Side-chain changes in a minibinder against a DUF6378 domain-containing protein

The site on this target, a DUF6378 domain-containing protein from Actinomycetota, poses a problem of mixed chemistry. Its largely helical surface sets arginines and aspartates close to methionine, isoleucine and tryptophan, so a binder must cover nonpolar groups without stranding charges away from water or a partner.

Target sequence: MSETILQEAQRLVHGDRQGDYGHPYDDYTRTGRMWGAILDGWLRQQPGFAHIPPVPDVDPCVGTLLMAAVKISRQVNRPKRDNMTDLAGYAECTQMCVERAAELEARDG

Starting 94-residue minibinder: SLSFFSNPEFDSRLLSGVLEGPIFYLQRGNEEAFEEQLDDAVEALMLAGLVPEDEETYKEVKEELKELVEKLVEKYPGLDDLEIAKSATEIYKS

Folding the sequences together gives this model.
């Protein structure tokens, strides 16, 4: 049989995906700025939220978990192998972001 | 014309946020990722309520965004993507 979802996720995260987008910490830091801006604008339009403090950028460790949540939701709606491969991939990306963030914090110390 | 991005309701933080990704990949010659980042940026503008959700508008805004990013990268050689993205907001505020 072909690859397991874990083998496929490993190959995609550390091979094809990282080659195209670089390290997930850097990629999701950029994306997190965009997401923070969206959330800030959206929340200010909600009743009672017009005067909140600026919404922070979405942390890479959170953003990768948000993507994982999308795959869980899709799997509940309609099972597909790719949802599980992607879920495993986002778990790996989340941990890579956690480790990179810790590395960067230690370097600034 | 880049009239869509001149809208005074267009948040400068949102403009910077949607430009950074496309700038990063254009600077590095990654055409496939650049095109994907342009799509992501237009979708973000649609989610923010700044771009109507229809196919013709999507295509027009994507082309305007692409032209803007190309001009910015050409105008500011040597600056990183975040610096360029922030400089764009000053252009549209003046």

All structures here are computed, and the effect of each change is deduced from those predictions rather than measured.

The target site includes a polar stretch around D27, R30, T31 and R33, a nonpolar patch formed by M34, I38 and W42, and the acidic D40 and D57. The starting binder meets it mainly through its first and second helices. Each trial changes the binder and is compared with the running best, initially the starting design.

Trial 1. The R13K/E20M change greatly weakens predicted binding relative to the running best. In the first helix, binder R13 lies against target G36 and A37, forms salt bridges with D40 and D57, and hydrogen-bonds to the V55 backbone. Binder E20 rests against target R30 and forms a salt bridge with R33. Lysine offers fewer hydrogen-bond donors than arginine, and methionine has no charge, so either change could be responsible. The variant cannot be placed reliably on the target and is dropped.

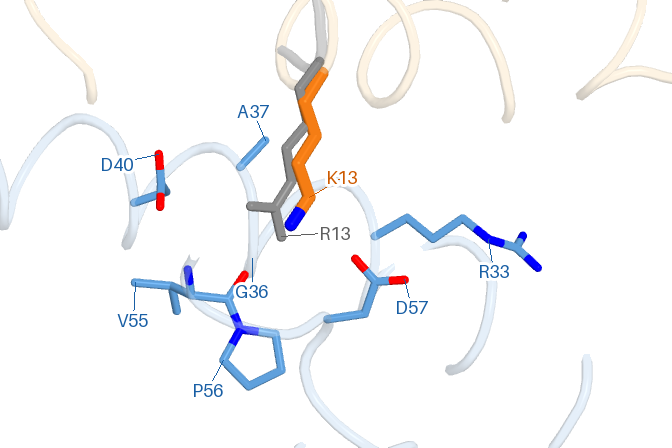
R13K overlaid on the earlier pose, with the old side chain gray, the new one orange and target residues, including D40, V55 and D57, blue. The close-ups each come from a single predicted structure, whose polar contacts are dashed; the text goes by what most predictions agree on, which may be fewer bonds.

Trial 2. With A44E, predicted binding comes out far weaker than for the running best. Binder A44, in the second helix, sits against target M34 and I38. The variant has no dependable modelled position, plausibly because a carboxylate would have to shed water beside these nonpolar side chains. Alanine stays.

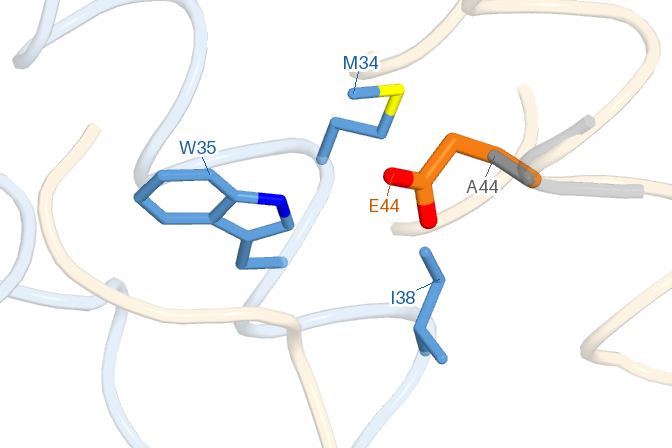
A44E overlaid on the earlier pose, beside target M34, W35 and I38.

Trial 3. All told, the G21N variant is predicted to bind the target more strongly. Binder G21, in the first helix, makes no lasting contact, whereas asparagine hydrogen-bonds to target R30 and T31 and leans against R30. Its short amide appears to reach polar partners that glycine leaves unused. G21N is carried forward.

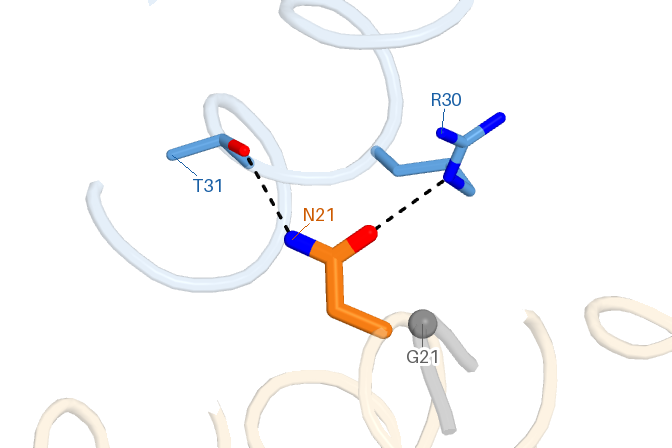
G21N beside target R30 and T31.

Trial 4. The E9K/L47G variant is modelled as likely tighter than the running best. Binder loop position 9 has no persistent target contact before or after. In the second helix, binder L47 only grazes target W42, and glycine gives up that touch, while binder L45 newly settles against target I38. This packing may contribute, but neither change can be credited alone. Both are carried forward.

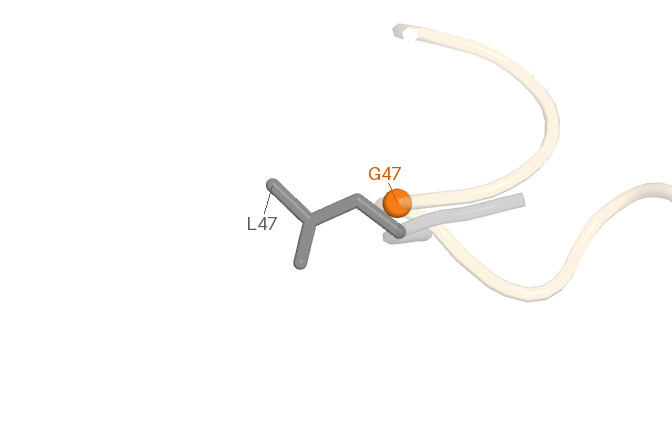
L47G, with no target residue near enough to be drawn.

Trial 5. The L50I change sharply weakens computed binding relative to the running best. Binder L50, in a loop, nestles against target I38 and G41, and the variant yields no trustworthy complex. Isoleucine is equally large and nonpolar but branches nearer the backbone, which suggests that shape matters here. Leucine is retained.

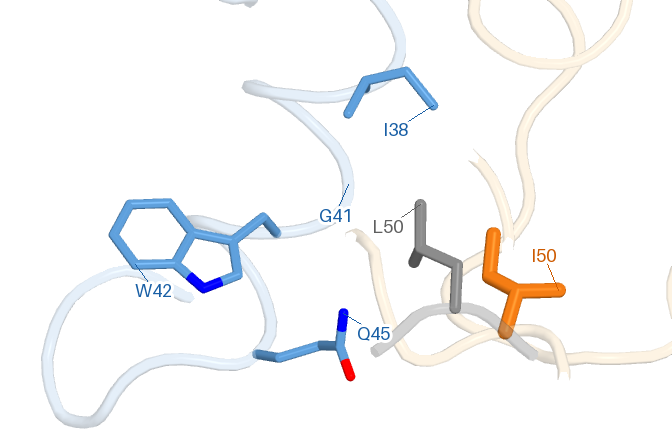
L50I overlaid on the earlier pose, beside target I38, G41, W42 and Q45.

Trial 6. With D81M, modelled binding comes out far weaker than for the running best. Binder D81, in the fourth helix, only brushes target R30, and the variant's placement is uncertain. Losing a negative charge near arginine may matter, but so light a contact does not explain the size of the effect. Aspartate stays.

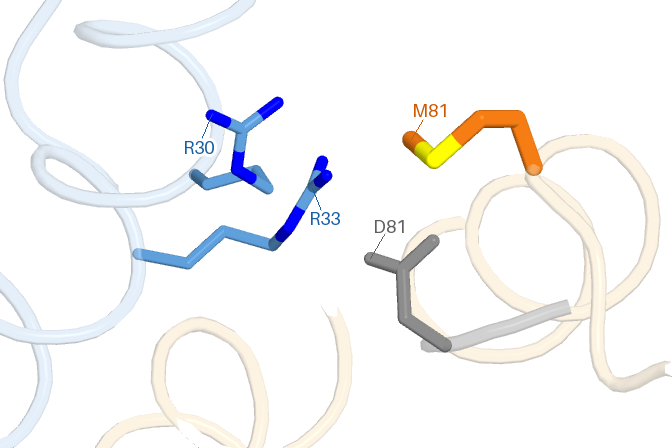
D81M overlaid on the earlier pose, beside target R30 and R33.

Trial 7. Overall, the G17N/A48G variant is expected to bind the target much more weakly. Binder G17, in the first helix, skims target R33 and M34. Binder A48, in the second, contacts target W42 and hydrogen-bonds through its backbone to Q45. Asparagine may crowd the interface, while glycine removes a methyl group and may loosen the helix. No reliable complex emerges to distinguish these possibilities, and neither change is kept.

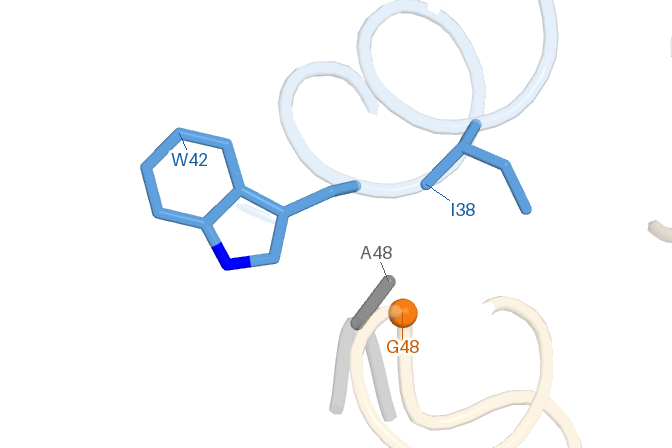
A48G overlaid on the earlier pose, beside target I38 and W42.

Trial 8. The N21S/A44I variant is predicted to be far looser than the running best. Binder N21 hydrogen-bonds to target R30 and T31, and binder A44 touches target I38, but the variant finds no convincing position. Serine may be too short to preserve those bonds, or the branched isoleucine may fit poorly. The trial does not separate the changes, and both are dropped.

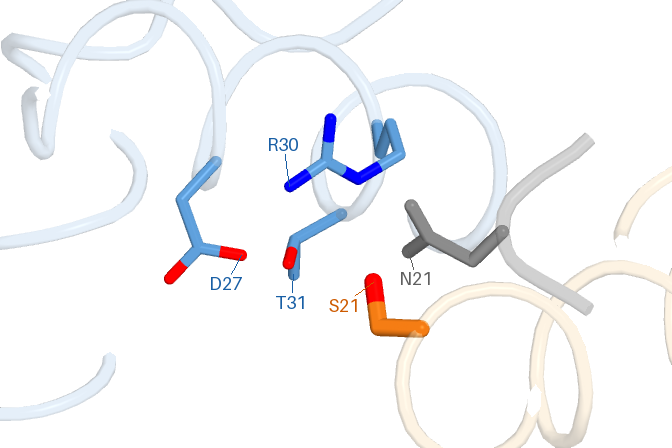
N21S beside target D27, R30 and T31.

Trial 9. The G17A change greatly weakens predicted binding relative to the running best. Where binder G17 scarcely meets target R33 and M34, alanine presses against both. More contact is not necessarily favorable: the first helix probably passes so close to the target that even a methyl group crowds it. Glycine stays.

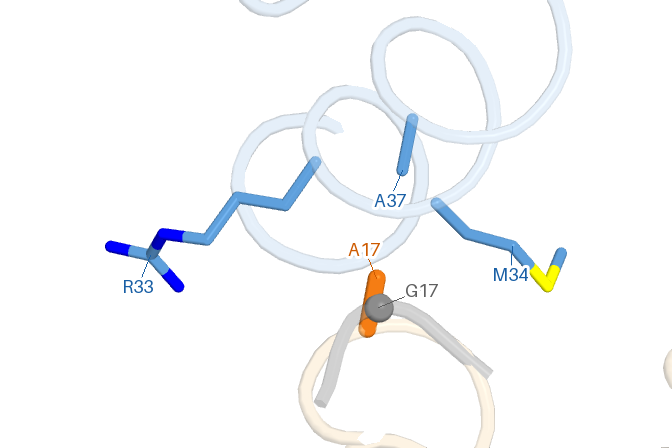
G17A beside target R33, M34 and A37.

Trial 10. With A48V, computed binding comes out weaker than for the running best. Valine keeps the contact with target W42 and adds one with I38, but the backbone hydrogen bond to target Q45 disappears, and binder L50 no longer rests on target G41. The bulkier side chain seems to displace this part of the binder, so alanine is retained.

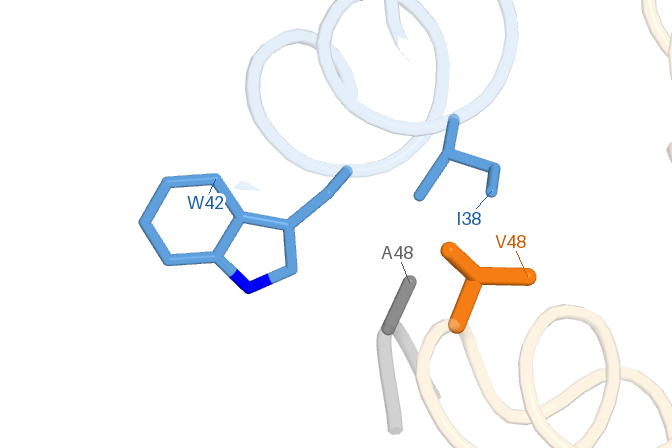
A48V beside target I38 and W42.

Trial 11. All told, the Y25F variant is predicted to bind the target far more weakly. In the first helix, binder Y25 lies against target Y21 and hydrogen-bonds to R30. Phenylalanine keeps the ring contact but loses the bond, and binder A44 and L45 both lose touch with target I38. The hydroxyl may therefore help to seat this design as a whole. Tyrosine stays.

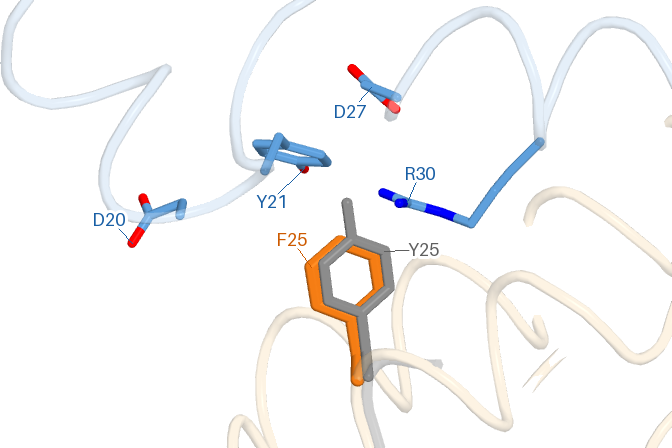
Y25F beside target D20, Y21, D27 and R30.

Trial 12. The R13I variant is modelled as much looser than the running best. Isoleucine cannot reproduce the salt bridges from binder R13 to target D40 and D57, or its hydrogen bond to the V55 backbone. That loss probably explains why no well-defined complex is obtained. Arginine is retained.

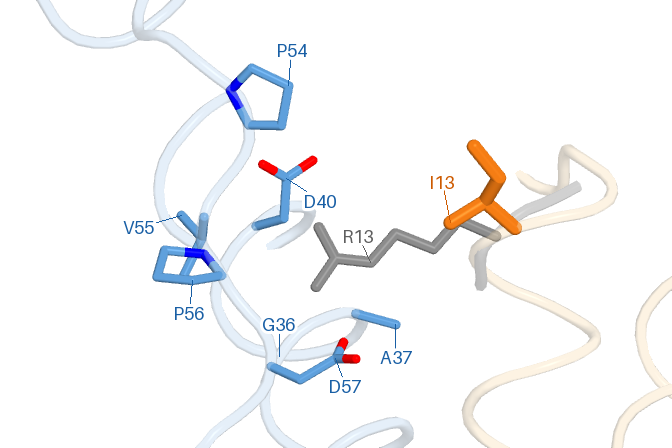
R13I overlaid on the earlier pose, near target D40, V55 and D57.

Trial 13. The R13H change severely weakens expected binding relative to the running best. Histidine can form hydrogen bonds, but it is shorter than arginine and mostly neutral, so it is unlikely to span target D40, V55 and D57. The variant's placement is unreliable, and arginine stays. Together with the lysine and isoleucine variants, this suggests a need for the reach and charge of the guanidinium group.

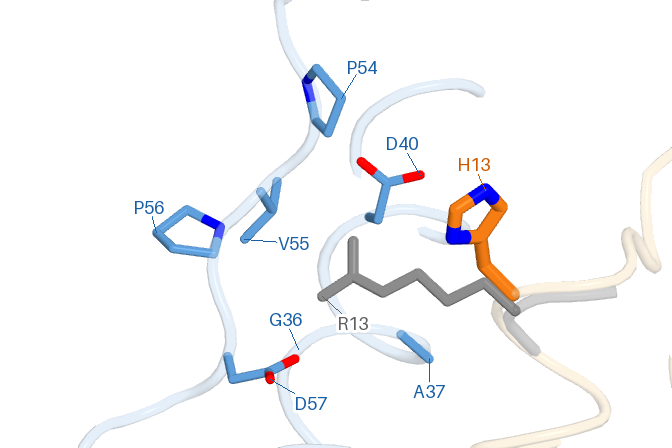
R13H overlaid on the earlier pose, near target D40, V55 and D57.

Trial 14. With E20Q, predicted binding comes out about equal to the running best. Like binder E20, glutamine lies against target R30, and it replaces the salt bridge and packing at target R33 with a hydrogen bond. A neutral polar partner apparently suffices here. With no gain, the running best keeps glutamate.

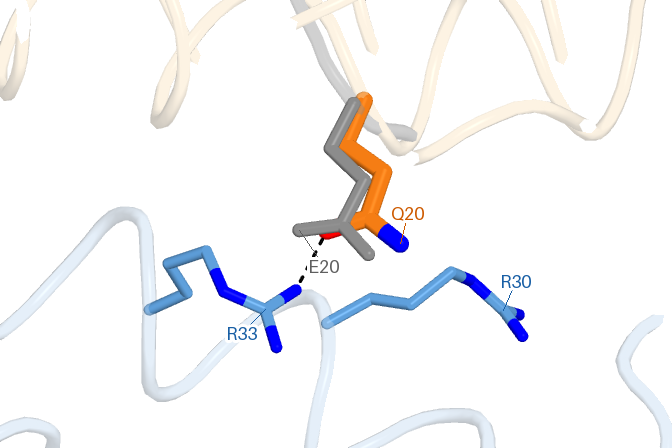
E20Q beside target R30 and R33.

Trial 15. Overall, the A44L variant is predicted to bind the target more strongly. In the running best, binder A44 touches only target I38, whereas leucine reaches both M34 and I38. It probably fills the nonpolar patch more fully, without the charge of glutamate. The earlier loss with N21S/A44I may thus reflect the serine or the shape of isoleucine rather than bulk. A44L is carried forward.

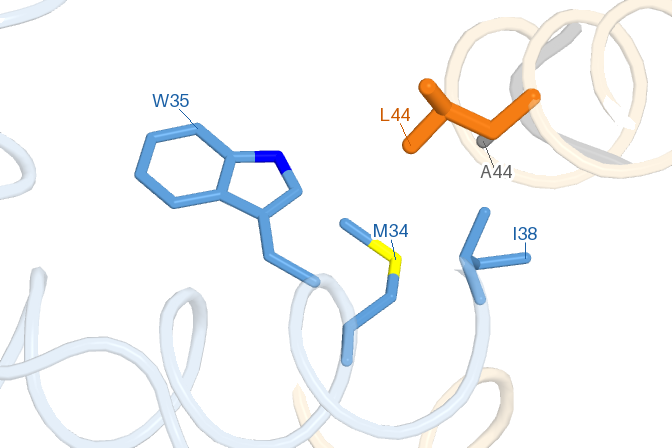
A44L beside target M34, W35 and I38.

Trial 16. The G17A variant, now made on the design carrying L44, is computed to be far looser than the running best. Binder G17 lightly touches target M34, and with alanine the binder can no longer be positioned with confidence. This agrees with the crowding inferred in trial 9, and glycine stays.

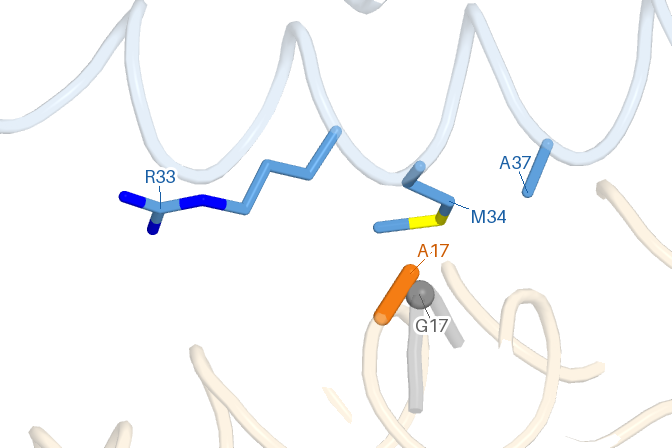
G17A overlaid for comparison of the old and new residues, beside target R33, M34 and A37.

The best design overall is E9K/G21N/A44L/L47G. Its interface is modelled with confidence, and its predicted binding is far stronger than that of the starting design.

Final sequence: SLSFFSNPKFDSRLLSGVLENPIFYLQRGNEEAFEEQLDDAVELLMGAGLVPEDEETYKEVKEELKELVEKLVEKYPGLDDLEIAKSATEIYKS

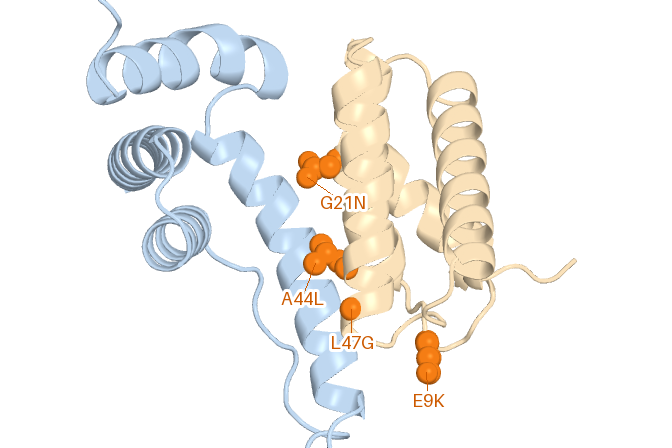
The final complex, with the target pale blue, the binder pale orange and side chains that differ from the start as orange spheres.

The predictions favor a binder that matches each part of this site in turn. On the first helix they favor arginine at 13 for target D40, D57 and the V55 backbone, asparagine at 21 for target R30 and T31, and glutamate or glutamine at 20 for target R33. They also favor glycine at 17 and tyrosine at 25, although the tyrosine's hydrogen bond to target R30 is absent from the final model, leaving its contact with target Y21.

Across the target's nonpolar patch, the predictions favor leucine at binder positions 44 and 50 and a small alanine at 48, with binder L14 and L45 adding contact at target I38. Binder K9 and G47 are supported only as a pair, and D81 is preferred for reasons the contacts leave unclear. The changes to avoid are replacing binder R13, adding a side chain at 17, removing the hydroxyl at 25, placing a negative charge at 44, and branching close to the backbone at 48 or 50.